# Reshaping a minibinder's interface with a plant DnaJ protein

The surface covered by the binder was mostly helical: a nonpolar patch of leucine, alanine and methionine, bordered by arginines and lysines and leading into a histidine-bearing loop. It belonged to DnaJ homolog subfamily B member 8-like isoform X2, from lamiids.

Target sequence: MESSRGPPSYYSILGVNAESSDEEIRRAYLKLAMQWHPDKWTKNPTQLGEAKQKFQQIQEAYLVLSDHSKRTMYNAGAYDLDEDNEEIEVGVCLECPDLNY

Starting minibinder, 93 residues: GDDVDDLVDRAIDFVFEFMDIFVEDDDDDIDRILELALRLIDLLRKAREKDIPREVYIRILIQLREIKAVDDIEEIIRILESIIDDLERALGQ

Predicted complex (target, then binder):
């Protein structure tokens, strides 16, 4: 419902745009995942909570934008976070073929 | 945790410190290094939950220190791939 109006878009979360290539999306994901990886922040309790939240958002964005079918649905407004917001915790999705957390 | 947990923590810290050098770059070759680094961190975290011999971690730390002296991106990639391969074999036992 609020995917394109209120909350930041998946493109905005990764710092890319809707025309970005698969490679650009992957690069942005890798850089953000490294930056906000929870293990980097374990000695910074005040920032660890933020890092976990950002990492989760980054993984969710990449899960959708790296899959052509999901990206197409998202772009058409058919991917609804409210309907399926807990699927990101699934090991397969969280362990996208190229990356794992 | 004992000295194995310390070795794992040191390896993870090395990876993050090493990657700080590259994260600012917008180079296609850096994407591959980032991917391997994130994979290695994940494998190190999984290894903490298993009985991996400390000698494996010592070898990894030696290889990570060698990376700092390497200027060639392709060689860095090969070293990271070797470390990952070693760790994957140890975890597959």
């Amino acid at each position: 419902m609020e995917s394109s109006r209120g909350p930041p878009s998946y493109y905005s979360i990764l710092g890319v745009n809707a025309e970005s290539s698969d490679e650009e999306i992957r690069r942005a994901y890798l850089k953000l995942a490294m930056q906000w990886h929870p293990d980097k922040w374990t000695k910074n309790p005040t920032q660890l909570g933020e890092a976990k939240q950002k990492f989760q958002q980054i993984q969710e964005a990449y899960l959708v934008l790296s899959d052509h079918s999901k990206r197409t649905m998202y772009n058409a407004g058919a991917y609804d976070l409210d309907e399926d917001n807990e699927e990101i915790e699934v090991g397969v999705c969280l362990e996208c073929p190229d990356l794992n957390y | 945790g004992d000295d194995v947990d310390d070795l794992v923590d040191r390896a993870i810290d090395f990876v993050f410190e090493f990657m700080d050098i590259f994260v600012e770059d917008d180079d296609d070759d850096i994407d591959r290094i980032l991917e391997l680094a994130l994979r290695l961190i994940d494998l190190l975290r999984k290894a903490r939950e298993k009985d991996i011999p400390r000698e494996v971690y010592i070898r990894i730390l030696i290889q990570l220190r060698e990376i700092k002296a390497v200027d060639d991106i392709e060689e860095i990639i090969r070293i990271l791939e070797s470390i990952i391969d070693d760790l994957e074999r140890a975890l597959g036992q």

All structures and binding effects described here were predicted by computer, and none was measured in a laboratory. Each step made several changes to the template, meaning the best design up to that point, and was compared with it. Changes always refer to binder residues.

## Helix 1 and the target's histidine loop

The starting binder met the target mainly through its first two helices. Helix 1 reached the stretch from target Met34 to Lys43, while helix 2 ran alongside the target from Arg26 to Asp39.

In step 1, Asp13Glu + Phe16Asn was predicted to impair binding severely. Binder Phe16 had rested against target Met34, His37, Asp39 and Lys40, and binder Asp13 had formed a salt bridge with target Lys43. The variant could not be placed reliably on the target. Glutamate preserves the negative charge, whereas asparagine replaces a broad aromatic face with a small polar group, so the lost ring was the likelier cause, though the changes were not separated.

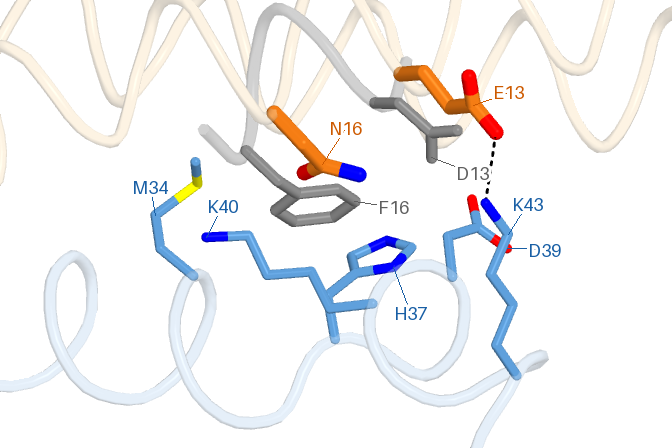
Phe16Asn and Asp13Glu, with old side chains in gray, new ones in orange, and target Met34, His37, Asp39, Lys40 and Lys43 in blue. Only one of the repeated predictions is pictured each time, with dashes for its possible hydrogen bonds; the text goes by what most predictions agree on, which may be fewer bonds.

## Helix 2 along the target's helix

Step 2, Val23Lys + Arg32Asp + Leu34Met, was expected to give a stronger binder and became the template. Binder Arg32 had lacked a steady partner, but Asp32 formed a salt bridge with target Arg26, so the reversed charge plausibly suited this basic edge. The binder's new Met34 lay against target Leu30, Lys31 and Met34, as the leucine had, and its loop position 23 still only grazed target Lys31. Elsewhere, binder Asp26 settled against target Arg27, and binder Ile41 drew away from target Met34. No single change could be given the credit.

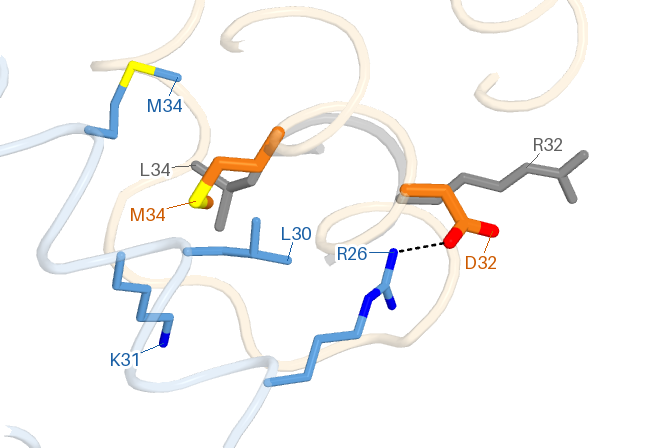
Leu34Met and Arg32Asp beside target Arg26, Leu30, Lys31 and Met34.

Ala37Ile + Ile41Leu, in step 3, was predicted to improve binding and was carried forward too. Both old side chains had only skimmed the target. Now binder Ile37 pressed on target Met34, binder Leu41 met target His37, and the unchanged binder Leu38 reached target Tyr29. A larger side chain at 37 and a differently branched one at 41 probably filled the space between the helices more closely.

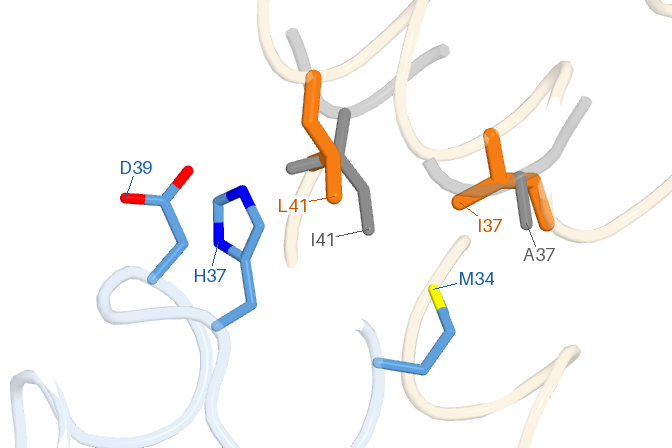
Ile41Leu and Ala37Ile with target Met34, His37 and Asp39.

Step 4 introduced Ile12His + Phe16Asp + Leu38Ile, and the result was expected to be a much weaker binder. In the template, Ile12 had touched target Asp39, Phe16 had covered the target's histidine region, and Leu38 had sat against target Tyr29, Ala33 and Met34. No dependable bound arrangement emerged afterward. An aspartate at 16 would both remove the ring and bring a negative charge near target Asp39, although the other changes may also have disturbed the fit.

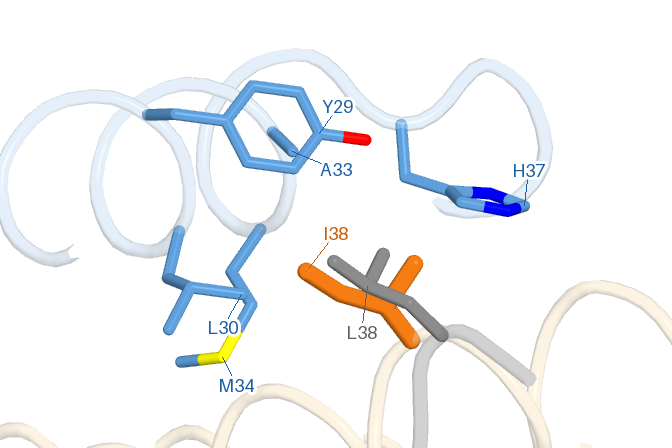
Leu38Ile among target Tyr29, Leu30, Ala33, Met34 and His37.

With Asp9Ala + Asp31Ile, step 5 was predicted to improve binding, and it supplied the new template. Binder Asp31 had touched target Arg27 and Leu30 and formed a salt bridge with that arginine. Ile31 gave up the bridge and lay against target Arg27 and Lys31, while binder Asp26 gained a backbone hydrogen bond to target Arg27. Arginine and lysine have long hydrocarbon stems beneath their charged tips, which may explain why a nonpolar residue suited this spot. Binder position 9 had no lasting target contact in either form, but a contribution from it could not be excluded.

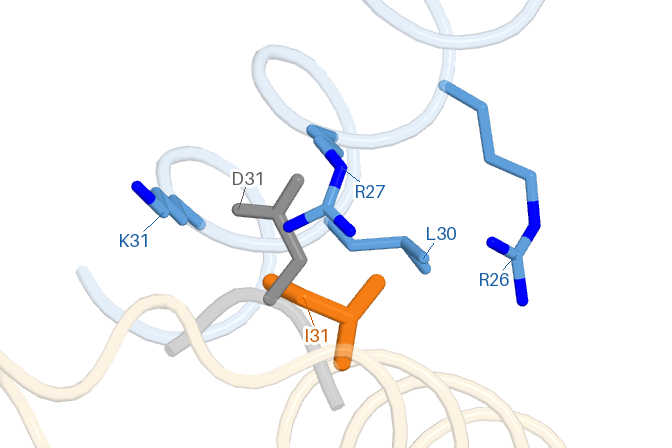
Asp31Ile next to target Arg26, Arg27, Leu30 and Lys31.

## The helices behind the binding face

Step 6, Leu61Lys + Ile83Val, was expected to yield a weaker binder. These positions, in helices 3 and 4, did not engage the target before or after. Even so, binder Phe16 lost its contact with target His37 and Asp39, while binder Leu38 gained contact with target Leu30. Swapping nonpolar side chains for charged or smaller ones may have altered how the binder's helices supported its binding face.

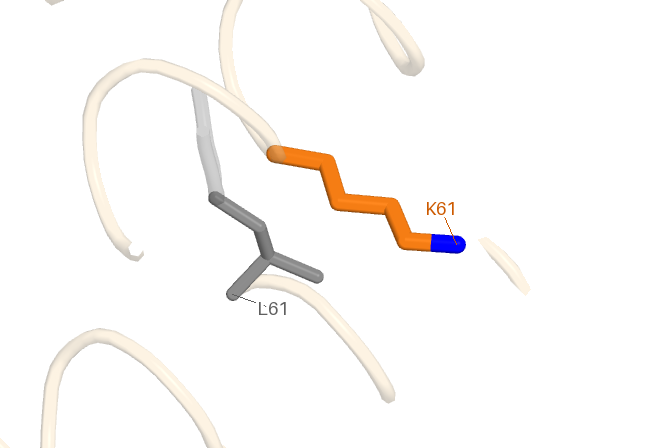
Leu61Lys, with the old binder laid onto the new pose and no target residue close enough to draw.

Asp5Ile + Leu61Lys + Arg65Phe followed in step 7 and was predicted to impair binding greatly. None of the original residues, Asp5 in helix 1 or Leu61 and Arg65 in helix 3, had held a steady contact with the target, yet the variant had no convincing placement on it. Direct contacts did not explain this result.

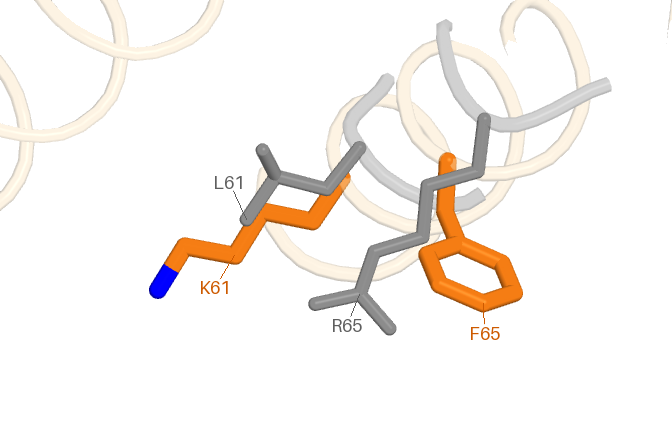
Arg65Phe and Leu61Lys, with the variant laid onto the earlier design's pose and no target residue near enough to show.

In step 8, Leu61Lys + Arg65Phe was expected to make a far weaker binder. Neither position engaged the target, but binder Asp13 lost its salt bridge to target Lys43, and binder Phe16 again slipped from target His37 and Asp39. Binder Val15 picked up a contact with target Met34. A large loss therefore did not require Asp5Ile. The change shared by steps 6 to 8 was Leu61Lys, suggesting that the leucine helped hold helix 1 in position indirectly.

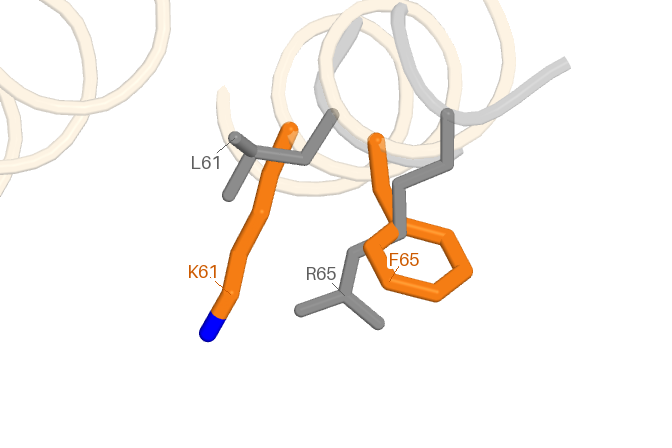
Leu61Lys and Arg65Phe, with no target residue close enough to draw.

## The far end of helix 2 and neighboring helix 3

Step 9 combined Leu41Met + Arg45Met and was predicted to impair binding sharply. Binder Met41 still lay against target His37, and binder Leu38 gained contact with target Leu30. Binder Arg45 had formed a salt bridge with target Asp39 in the starting design, but it had no steady partner in this template, and neither did its replacement. The contacts left so large a loss unexplained, although removing a positive charge near target Asp39 was one possible cause.

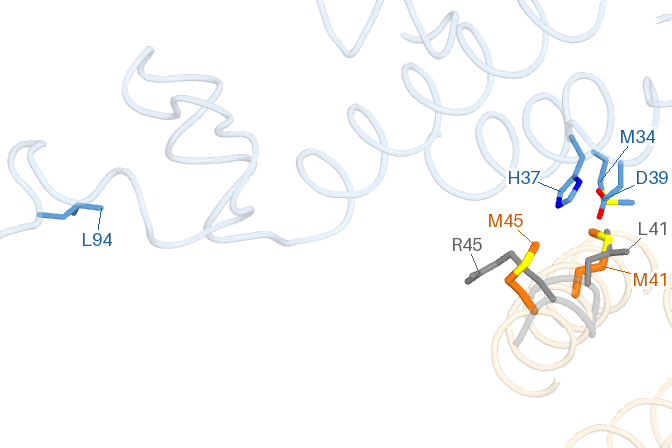
Leu41Met and Arg45Met with target Met34, His37, Asp39 and Leu94.

Arg65Phe + Ala69Glu, in step 10, was predicted to leave binding about the same, so the template stayed. Both helix 3 positions remained clear of the target. Phenylalanine at 65 was thus tolerated in this company, which added to the suspicion that Leu61Lys had driven the losses in steps 7 and 8, perhaps aggravated by the nearby ring.

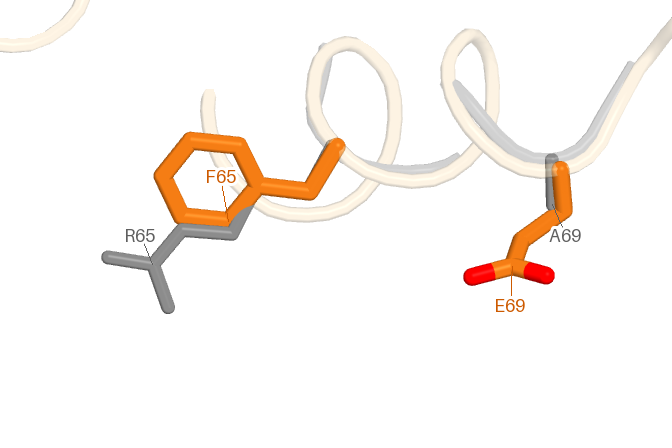
Arg65Phe and Ala69Glu, with no target residue near enough to appear.

## The nonpolar center and its charged rim

The design from step 11, Phe16Met + Ile31Ala, was expected to be a much weaker binder. Binder Met16 kept contact with target His37, Asp39 and Lys40 but missed target Met34, which the ring had reached. Binder Ala31 merely brushed target Arg26, Arg27 and Leu30, and the salt bridge from binder Asp13 to target Lys43 disappeared. Both changes removed nonpolar bulk, probably loosening separate parts of the interface at once.

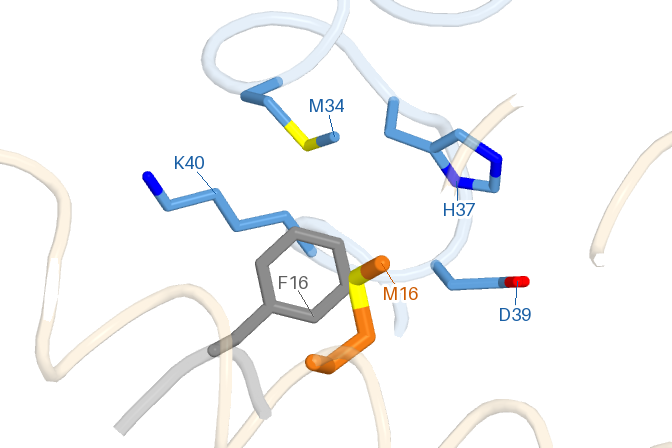
Phe16Met beside target Met34, His37, Asp39 and Lys40.

Step 12, Met34Ile + Leu41Ile + Ile83Val, was predicted to impair binding. Binder Ile34 retained target Leu30 and Met34 but lost target Lys31, and binder Ile41 only skimmed target His37 and Asp39. Position 83 stayed out of the interface. New contacts from binder Leu38 to target Leu30 and from binder Arg45 to target Asp39 evidently did not compensate. Isoleucine branches close to the backbone and may have lacked the right reach at both interface positions.

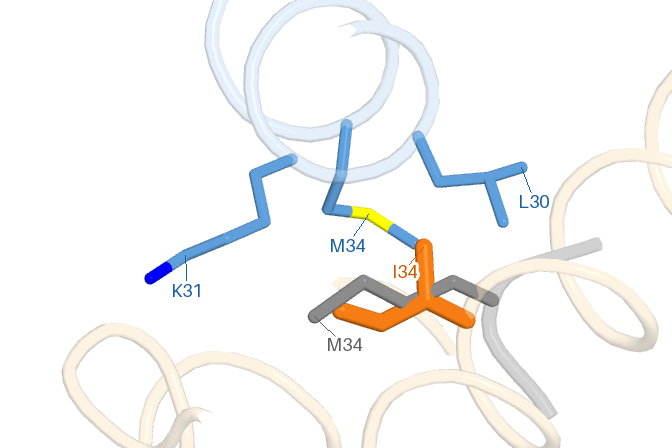
Met34Ile with target Leu30, Lys31 and Met34.

For Asp32Ser + Leu41Val, in step 13, the expectation was a weaker binder. Neutral Ser32 lost the salt bridge to target Arg26, and the shorter Val41 made only glancing contact with target His37 and Asp39. Binder Asp20 did pair with target Lys40. Each change removed an interaction gained in step 2 or 3, so either could have accounted for the decline.

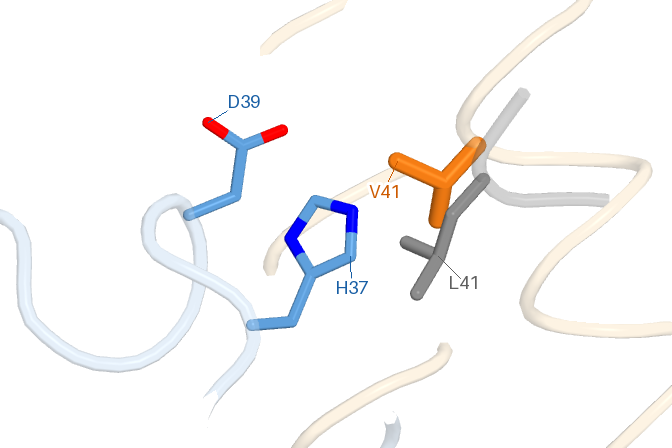
Leu41Val near target His37 and Asp39.

Step 14 brought Ile12Asn + Ile31Glu + Arg45Tyr, which was predicted to impair binding heavily. Binder Ile12 had leaned on target Asp39, binder Ile31 had lain against target Arg27 and Lys31, and binder Arg45 had lacked a steady partner. The variant's position on the target was uncertain. Glutamate might seem a natural match for those basic target residues, but turning both isoleucines polar plausibly cost more than charge pairing could return. Losing the arginine may also have mattered.

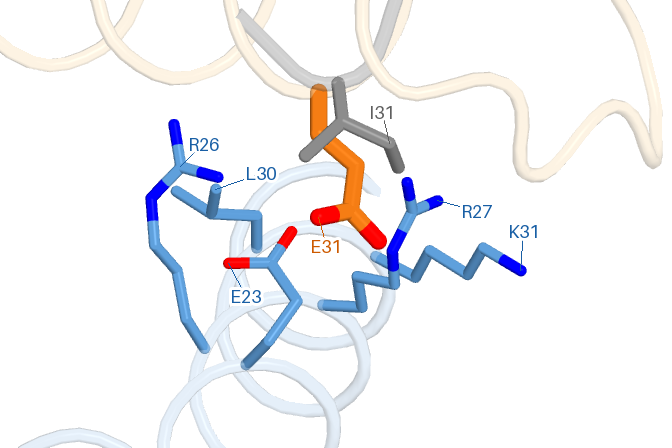
Ile31Glu, with the variant laid onto the earlier design's pose, beside target Glu23, Arg26, Arg27, Leu30 and Lys31.

In step 15, Asp13Trp + Asp32Gln was expected to produce a weaker binder. The aspartates had formed salt bridges with target Lys43 and Arg26, respectively. Despite its size, binder Trp13 hardly reached the lysine, and binder Gln32 found no lasting partner, although binder Leu38 gained contact with target Leu30. As with serine in step 13, a neutral polar group at 32 appeared to be a poor substitute for a negative charge.

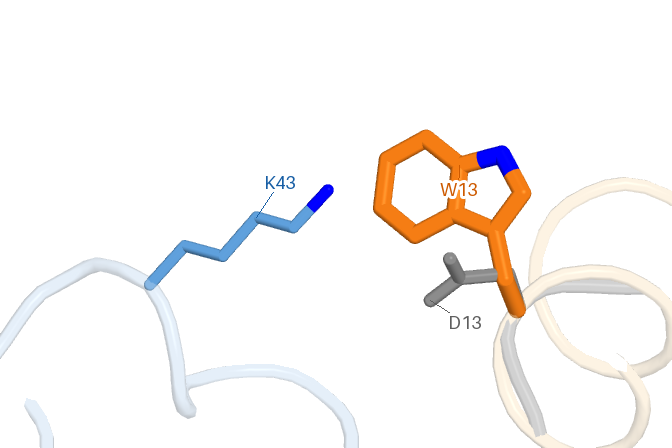
Asp13Trp next to target Lys43.

Asp20Ala + Leu41Ala + Arg45Met, in step 16, was predicted to impair binding severely. Binder Leu41 had rested on target His37, whereas binder Asp20 had only grazed target Lys40 and binder Arg45 had made no steady contact. No reliable complex emerged for the variant. Alanine was probably too short to reach the histidine, but Arg45Met had also accompanied a large loss in step 9, so the blame could not be assigned.

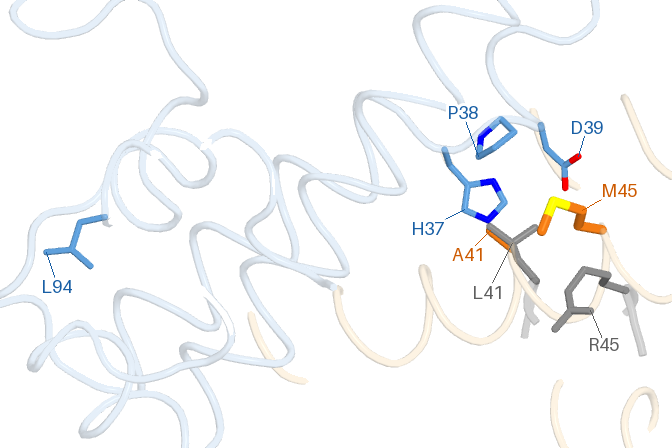
Arg45Met and Leu41Ala with target His37, Pro38, Asp39 and Leu94.

## The interface as a whole

The best design was the template from step 5, carrying Asp9Ala + Val23Lys + Asp31Ile + Arg32Asp + Leu34Met + Ala37Ile + Ile41Leu. It was expected to be a far stronger binder than the starting design, and its interface was modelled with confidence.

Final sequence: GDDVDDLVARAIDFVFEFMDIFKEDDDDDIIDIMELILRLLDLLRKAREKDIPREVYIRILIQLREIKAVDDIEEIIRILESIIDDLERALGQ

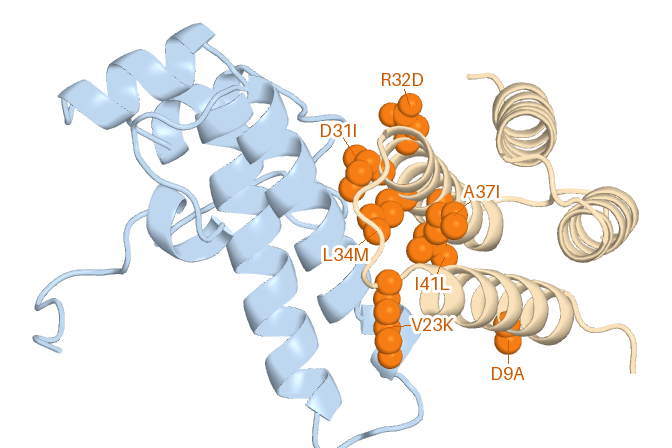
The whole final complex, with the target in pale blue, the binder in pale orange, and side chains that differ from the start as orange spheres.

Because changes always came in groups, preferences at single positions remained inferences. The predictions favored close nonpolar cover over target Met34 and His37. On the binder, that meant aromatic Phe16 flanked by Ile12 and Met19 in helix 1, together with Met34, Ile37, Leu38 and Leu41 in helix 2. Binder Ile31 extended this cover to target Arg27 and Lys31.

Around the rim, the predictions favored acidic binder residues facing the target's basic ones: Asp13 with target Lys43, Asp26 with target Lys31, Asp28 with target Arg27, and Asp32 and Glu35 with target Arg26. They disfavored designs that replaced the binder's ring at 16, put a small or acidic residue at 31, neutralized 32, or gave up leucine at 41. They also favored keeping binder Arg45 and Leu61, even though neither held a steady contact with the target in the final design.